Student: The target is a response regulator from Marinilabiliaceae, possibly just one domain of it: MTVHIISEDQVFITIIHRLLINRFGKVKYTKSRSFNEVKLMSENSVYDVILLDKFIAGTAPFELLSFLRNKKNILTPIFYFTINELDEVRALEVGANKVIIKPFVPSDLMDEVQLLNSNA

The starting design is a 67-residue minibinder: HLSKAEIRRRAQRAKEKRAKPYMAEVNAFEAGALARKKRDGMTDEVRPDLELVRLRKIWHKKVMKQQ

In silico complex, binder last:
């Protein structure tokens, strides 16, 4: 499994990576901690899922999500993480496949990721 | 009609409700890791699990402070 984790929160990144390893075993991941790091990523990189945290400094709400979906036309499933339940409708409209409201139950998140692999 | 203050209070209570099952899972995982530490010592499998417990507790505090 290959995952792209986009967040400024290193604690979040580390937790997610550990949870993925515990559930799935072999997990390769790339982290991006800023919009610039996402822009610099190789277009040849292919991921099974993108885990996108809302809290990226210096960006407008949903800006990075729209960049991935509408500018780069990436078809990869995107899980969008936020503390604000009101974001759900708009994030789905912009192109998120799932919206995860923090704090989340880790086993439920891992089950959602597993469903993506089963349906692929 | 809800004020901004009431909307914020309801959002915080909803977050507190979501935090209960999160922390229940953290605490159950911790109990298992501590039992393995007591049985086997601080092995290369137990050490990262206890570090994960520490990080999940730190992250809980961070999320509960976010607005």
């Amino acid at each position: 499994m290959t995952v792209h984790i986009i967040s400024e929160d290193q604690v979040f990144i580390t937790i997610i990576h550990r949870l993925l390893i515990n559930r799935f075993g072999k997990v390769k991941y790339t982290k991006s901690r800023s919009f610039n790091e996402v822009k610099l990523m190789s277009e040849n990189s292919v991921y099974d899922v993108i885990l996108l945290d809302k809290f990226i400094a210096g960006t407008a709400p949903f800006e990075l999500l729209s960049f991935l979906r509408n500018k780069k036309n990436i078809l990869t499933p995107i899980f969008y993480f936020t503390i604000n339940e009101l974001d759900e409708v708009r994030a789905l409209e912009v192109g998120a496949n799932k919206v995860i409201i923090k704090p989340f139950v880790p086993s439920d998140l891992m089950d959602e990721v597993q469903l993506l692999n089963s349906n692929a | 009609h809800l004020s901004k203050a009431e909307i914020r209070r309801r959002a915080q209570r909803a977050k507190e409700k979501r935090a209960k099952p999160y922390m229940a899972e953290v605490n159950a995982f911790e109990a298992g890791a501590l039992a393995r530490k007591k049985r086997d010592g601080m092995t290369d499998e137990v050490r990262p699990d206890l570090e994960l417990v520490r990080l999940r507790k730190i992250w809980h505090k961070k999320v509960m402070k976010q607005q």

Where do they meet?

Tutor: The site combines the target's helical residues V11, F12, T14 and I15 with a hydrophobic stretch from I101 to P106, bordered by D9, R18, I83, E85 and S107. The binder lays two helices across it. Every structure and outcome here is computed, with no binding measured.

Student: What does K15->Q do? This lysine in the binder's first helix rests against target P103.

Tutor: Predicted affinity decreases sharply. Glutamine only grazes target I83, K102 and P103. Lysine's longer hydrocarbon stem may cover the proline better, and its charge may also matter.

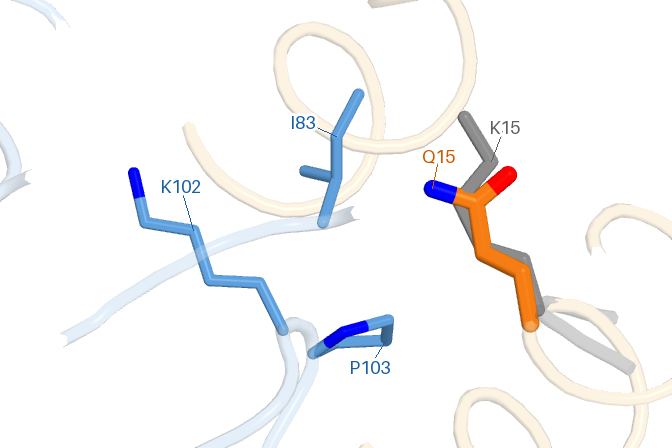
K15->Q near target I83, K102 and P103, with the old side chain gray, the new one orange and target residues blue. These views use one predicted model apiece and draw its polar contacts as dashes; the description keeps to bonds found in a majority of the models.

Student: And P48->E, in the second helix, where proline brushes target R18?

Tutor: Predicted affinity is essentially unchanged, so the start remains the running best. The new residue makes a backbone hydrogen bond with target R18, but no salt bridge appears.

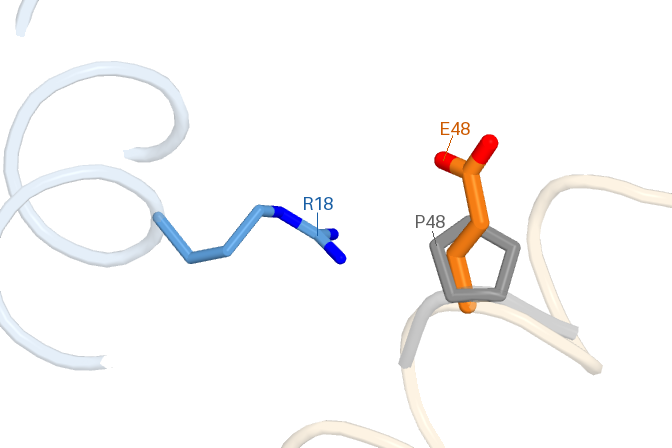
P48->E beside target R18.

Student: What about P48->V/W59->R? Besides that light proline contact, W59 hydrogen-bonds to target D9 and nestles among V11, F12, I15, K102, P103 and F104.

Tutor: The predicted effect is strongly negative, and the mutant has no reliable placement on the target. Replacing a large aromatic ring with a charge in a hydrophobic pocket is the likely cause, though the two mutations aren't separated.

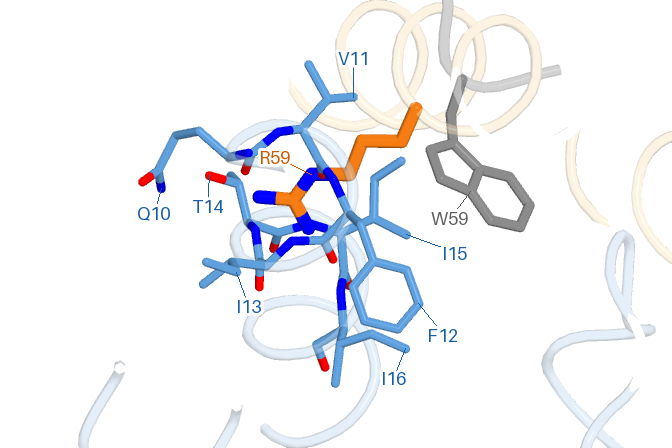
W59->R laid onto the earlier design's pose, with target residues Q10 through I16.

Student: Next is E25->M. The glutamate lies against target P106 and hydrogen-bonds to S107, including its backbone.

Tutor: There is a large decrease in predicted affinity, and the binding arrangement becomes uncertain. Methionine cannot reproduce a carboxylate's hydrogen bonds, which probably anchor this edge.

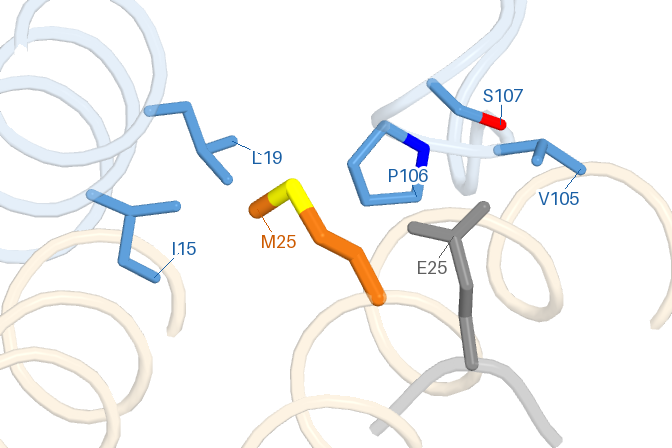
E25->M overlaid on the earlier design's pose, near target I15, L19, V105, P106 and S107.

Student: How does A19->I/R56->F fare? A19 skims target P103, and R56 leans on target I15.

Tutor: The predicted effect is neutral, and neither mutation is kept. I19 settles against P103, while F56 reaches target I15, L19 and P106. Binder R18 also gains contact with target K102, and E25 with S107. The contacts don't explain why this extra packing brings no benefit.

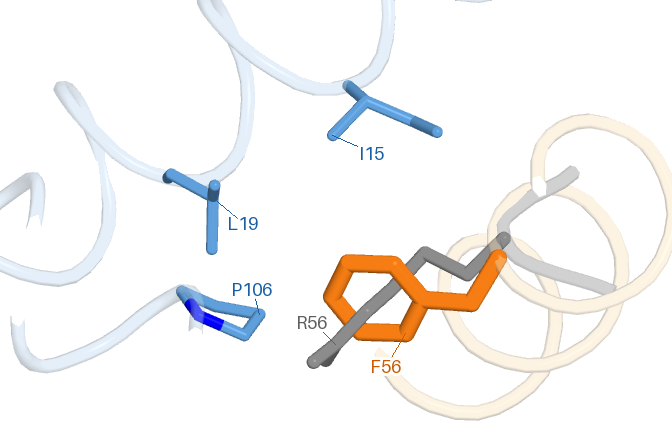
R56->F with target I15, L19 and P106.

Student: E51 has no lasting contact with the target. What happens with E51->W?

Tutor: Predicted affinity decreases greatly, and no dependable pose emerges. There is no lost contact to blame. Perhaps the bulky ring interferes with docking, or the glutamate supports the binder's own helix.

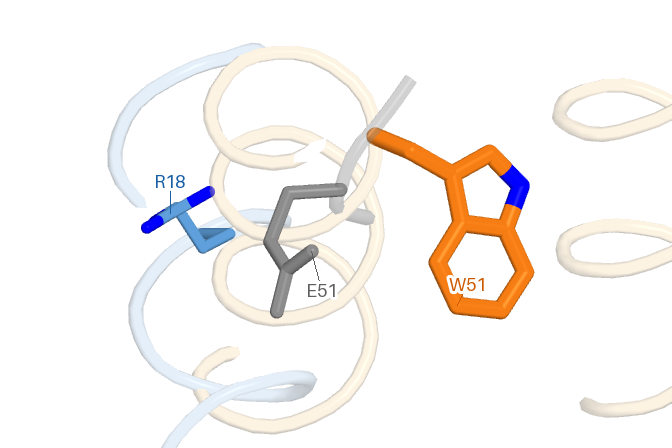
E51->W placed on the earlier design's pose, near target R18.

Student: And Q66->V, where the binder's tail meets target I83?

Tutor: The predicted effect is negative. Valine still touches I83, and binder Y22 gains contact with target F104, so the contacts leave this unexplained. A short, branched side chain may fit the tail poorly.

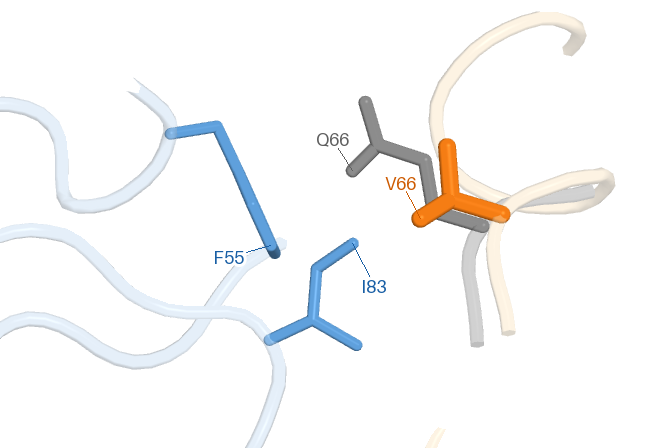
Q66->V near target F55 and I83.

Student: What about P48->A, again replacing the proline that grazes target R18?

Tutor: Predicted affinity holds steady. Alanine makes a backbone hydrogen bond with that arginine as glutamate does, suggesting the bond needs no particular side chain and adds little.

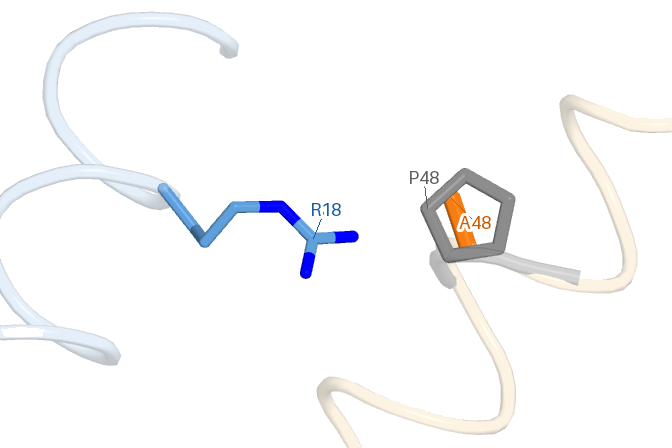
P48->A beside target R18.

Student: Does K15->V change things? The lysine lies on target P103.

Tutor: Predicted affinity decreases. Valine makes only glancing contact with target I83 and P103. Binder Y22 also loses target P106, and E25 loses its bond to the S107 backbone. Both replacements are shorter and uncharged, so lysine's reach or charge may help seat the first helix.

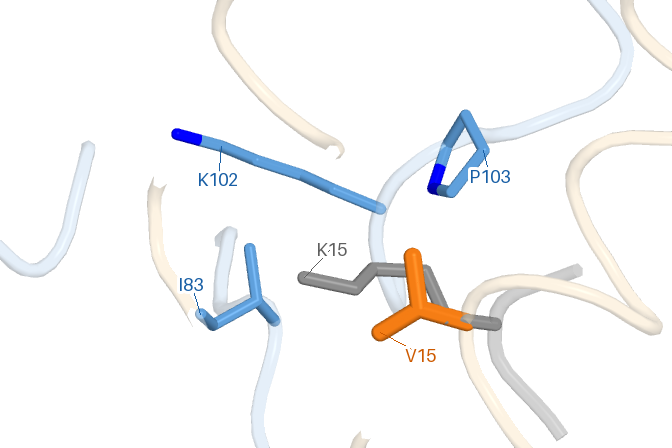
K15->V near target I83, K102 and P103.

Student: Now H60->L/Q66->M. H60 makes no consistent target contact, and Q66 touches target I83.

Tutor: Predicted affinity increases, and this mutant becomes the running best. L60 rests on target P103, M66 spans target F55 and I83, and binder E25 gains packing against S107. Covering more nonpolar surface plausibly helps, but neither mutation can be credited alone.

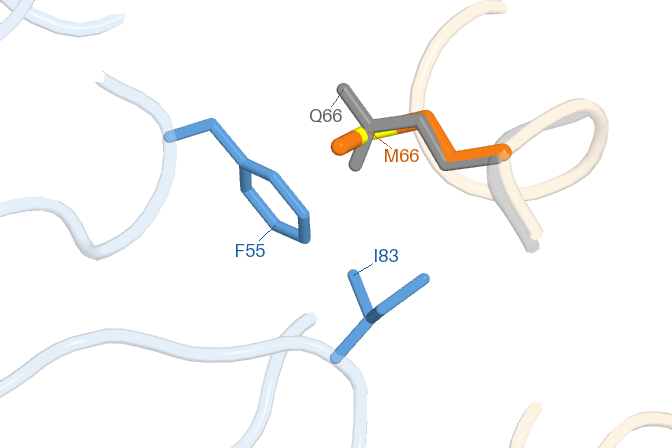
Q66->M with target F55 and I83.

Student: With L60 and M66 in place, what does P48->A do at the light contact with target R18?

Tutor: Its predicted effect is again neutral. The backbone hydrogen bond returns without evident benefit, and proline stays.

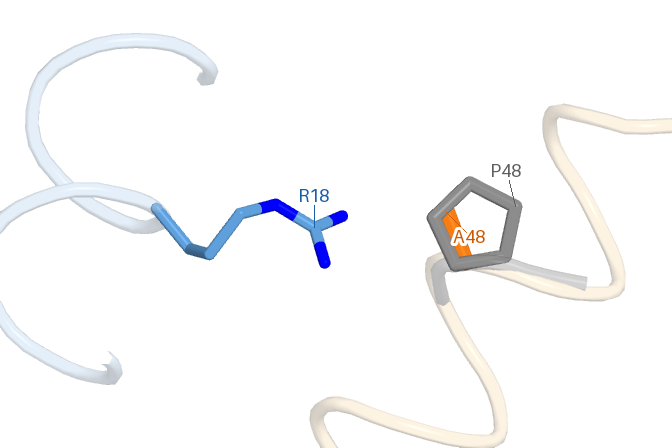
P48->A and target R18.

Student: And Y22->F/P48->D? Y22 lies across target P103 and P106, while P48 skims target R18.

Tutor: Predicted affinity hardly moves, so neither is carried forward. F22 keeps both proline contacts, suggesting the ring matters more than the hydroxyl. D48 only brushes the arginine despite its opposite charge.

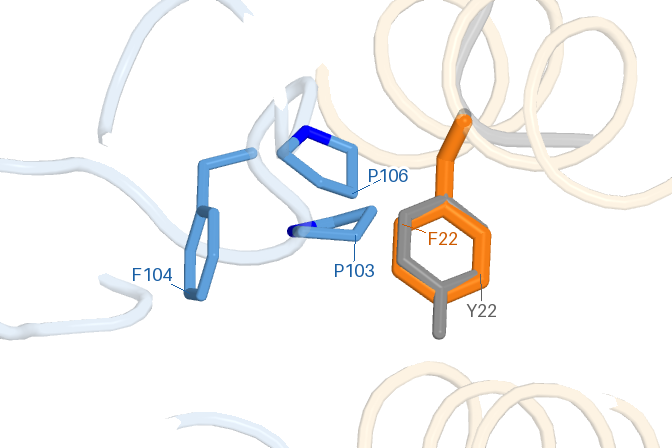
Y22->F with target P103, F104 and P106.

Student: What about P48->E on this running best, from the same faint contact with target R18?

Tutor: No real change in affinity is predicted. The backbone hydrogen bond forms again, but an acid here seems to offer no advantage.

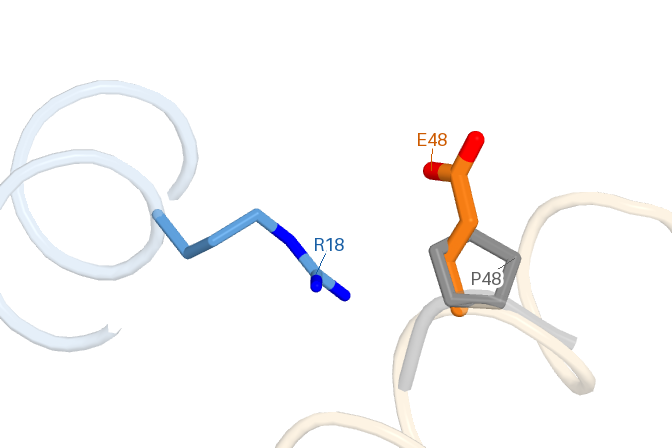
P48->E and target R18.

Student: Then R56->Q? In the running best, this arginine touches target I15 and P106.

Tutor: The predicted effect is positive, and Q56 joins L60 and M66 in the running best. Glutamine keeps I15 and gives up P106, while binder P48 gains packing against target R18, and L55 against V11 and T14. A smaller, uncharged side chain may let the second helix settle better. That would also fit the lack of gain in the mutant carrying bulky F56.

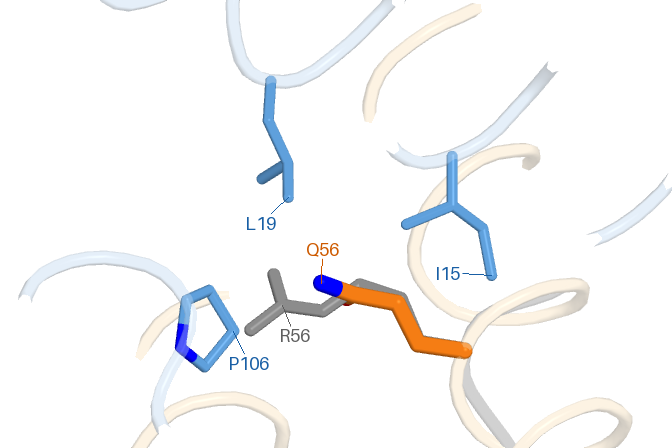
R56->Q near target I15, L19 and P106.

Student: How about L60->Q, replacing the leucine on target P103?

Tutor: Predicted affinity stays about level, and leucine is retained. Glutamine has no stable target contact, and binder V63 loses P103 too. That packing appears dispensable in this background.

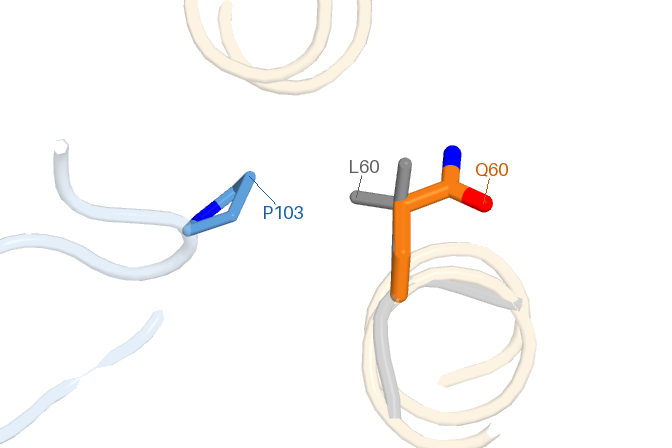
L60->Q beside target P103.

Student: And L52->A? The leucine sits against target I15 and R18.

Tutor: Here predicted affinity decreases. Alanine keeps target R18 but no longer reaches I15, probably leaving part of that hydrophobic patch uncovered.

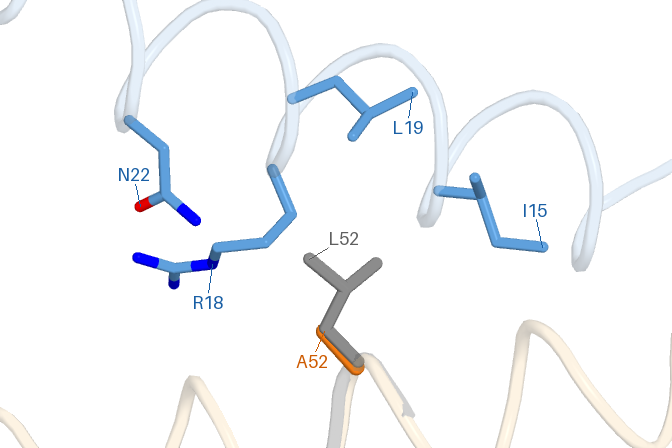
L52->A near target I15, R18, L19 and N22.

Student: What does M66->Q do? The methionine now rests on target I83.

Tutor: The predicted effect is negligible, and methionine stays. Glutamine only grazes I83, and binder V63 loses target P103. With Q56 present, either L60 or M66 can be replaced singly at little predicted cost, so the source of their joint gain remains unresolved.

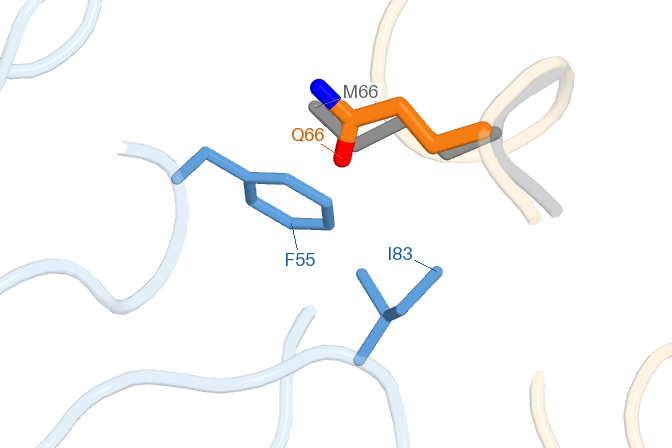
M66->Q near target F55 and I83.

Student: Which design is best overall?

Tutor: The one carrying R56->Q/H60->L/Q66->M. Its predicted affinity is far higher than the start's, and its interface is modelled with confidence: HLSKAEIRRRAQRAKEKRAKPYMAEVNAFEAGALARKKRDGMTDEVRPDLELVRLQKIWLKKVMKMQ

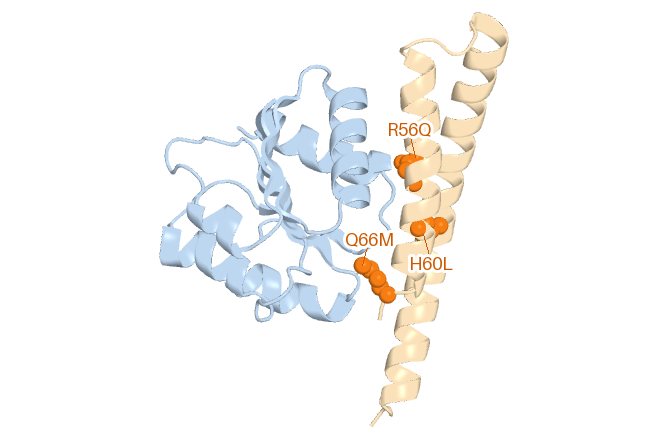
The final complex, with the target pale blue, the binder pale orange and side chains that differ from the start as orange spheres.

Student: So what does this target want from a binder?

Tutor: The predictions favor a hydrophobic center with polar anchors around it. Binder W59 fills the pocket between the target's V11, F12 and I15 and its K102 to F104 stretch. Leucine at 52 covers target I15, an aromatic ring at 22 spans the two prolines, and glutamate at 25 hydrogen-bonds to S107. Binder R18 and K62 form salt bridges with target E85 and D9, while L55 and V63 add packing, though none of these is mutated here.

The predictions also favor lysine at 15 and glutamine over arginine at 56. Leucine at 60 and methionine at 66 help as a pair, although each tolerates glutamine, and position 48 accepts alanine or an acid without gain. They argue against shortening 15 or 52, methionine at 25, tryptophan at 51, valine at 66 and, probably, arginine at 59. An added contact alone is no assurance of higher predicted affinity.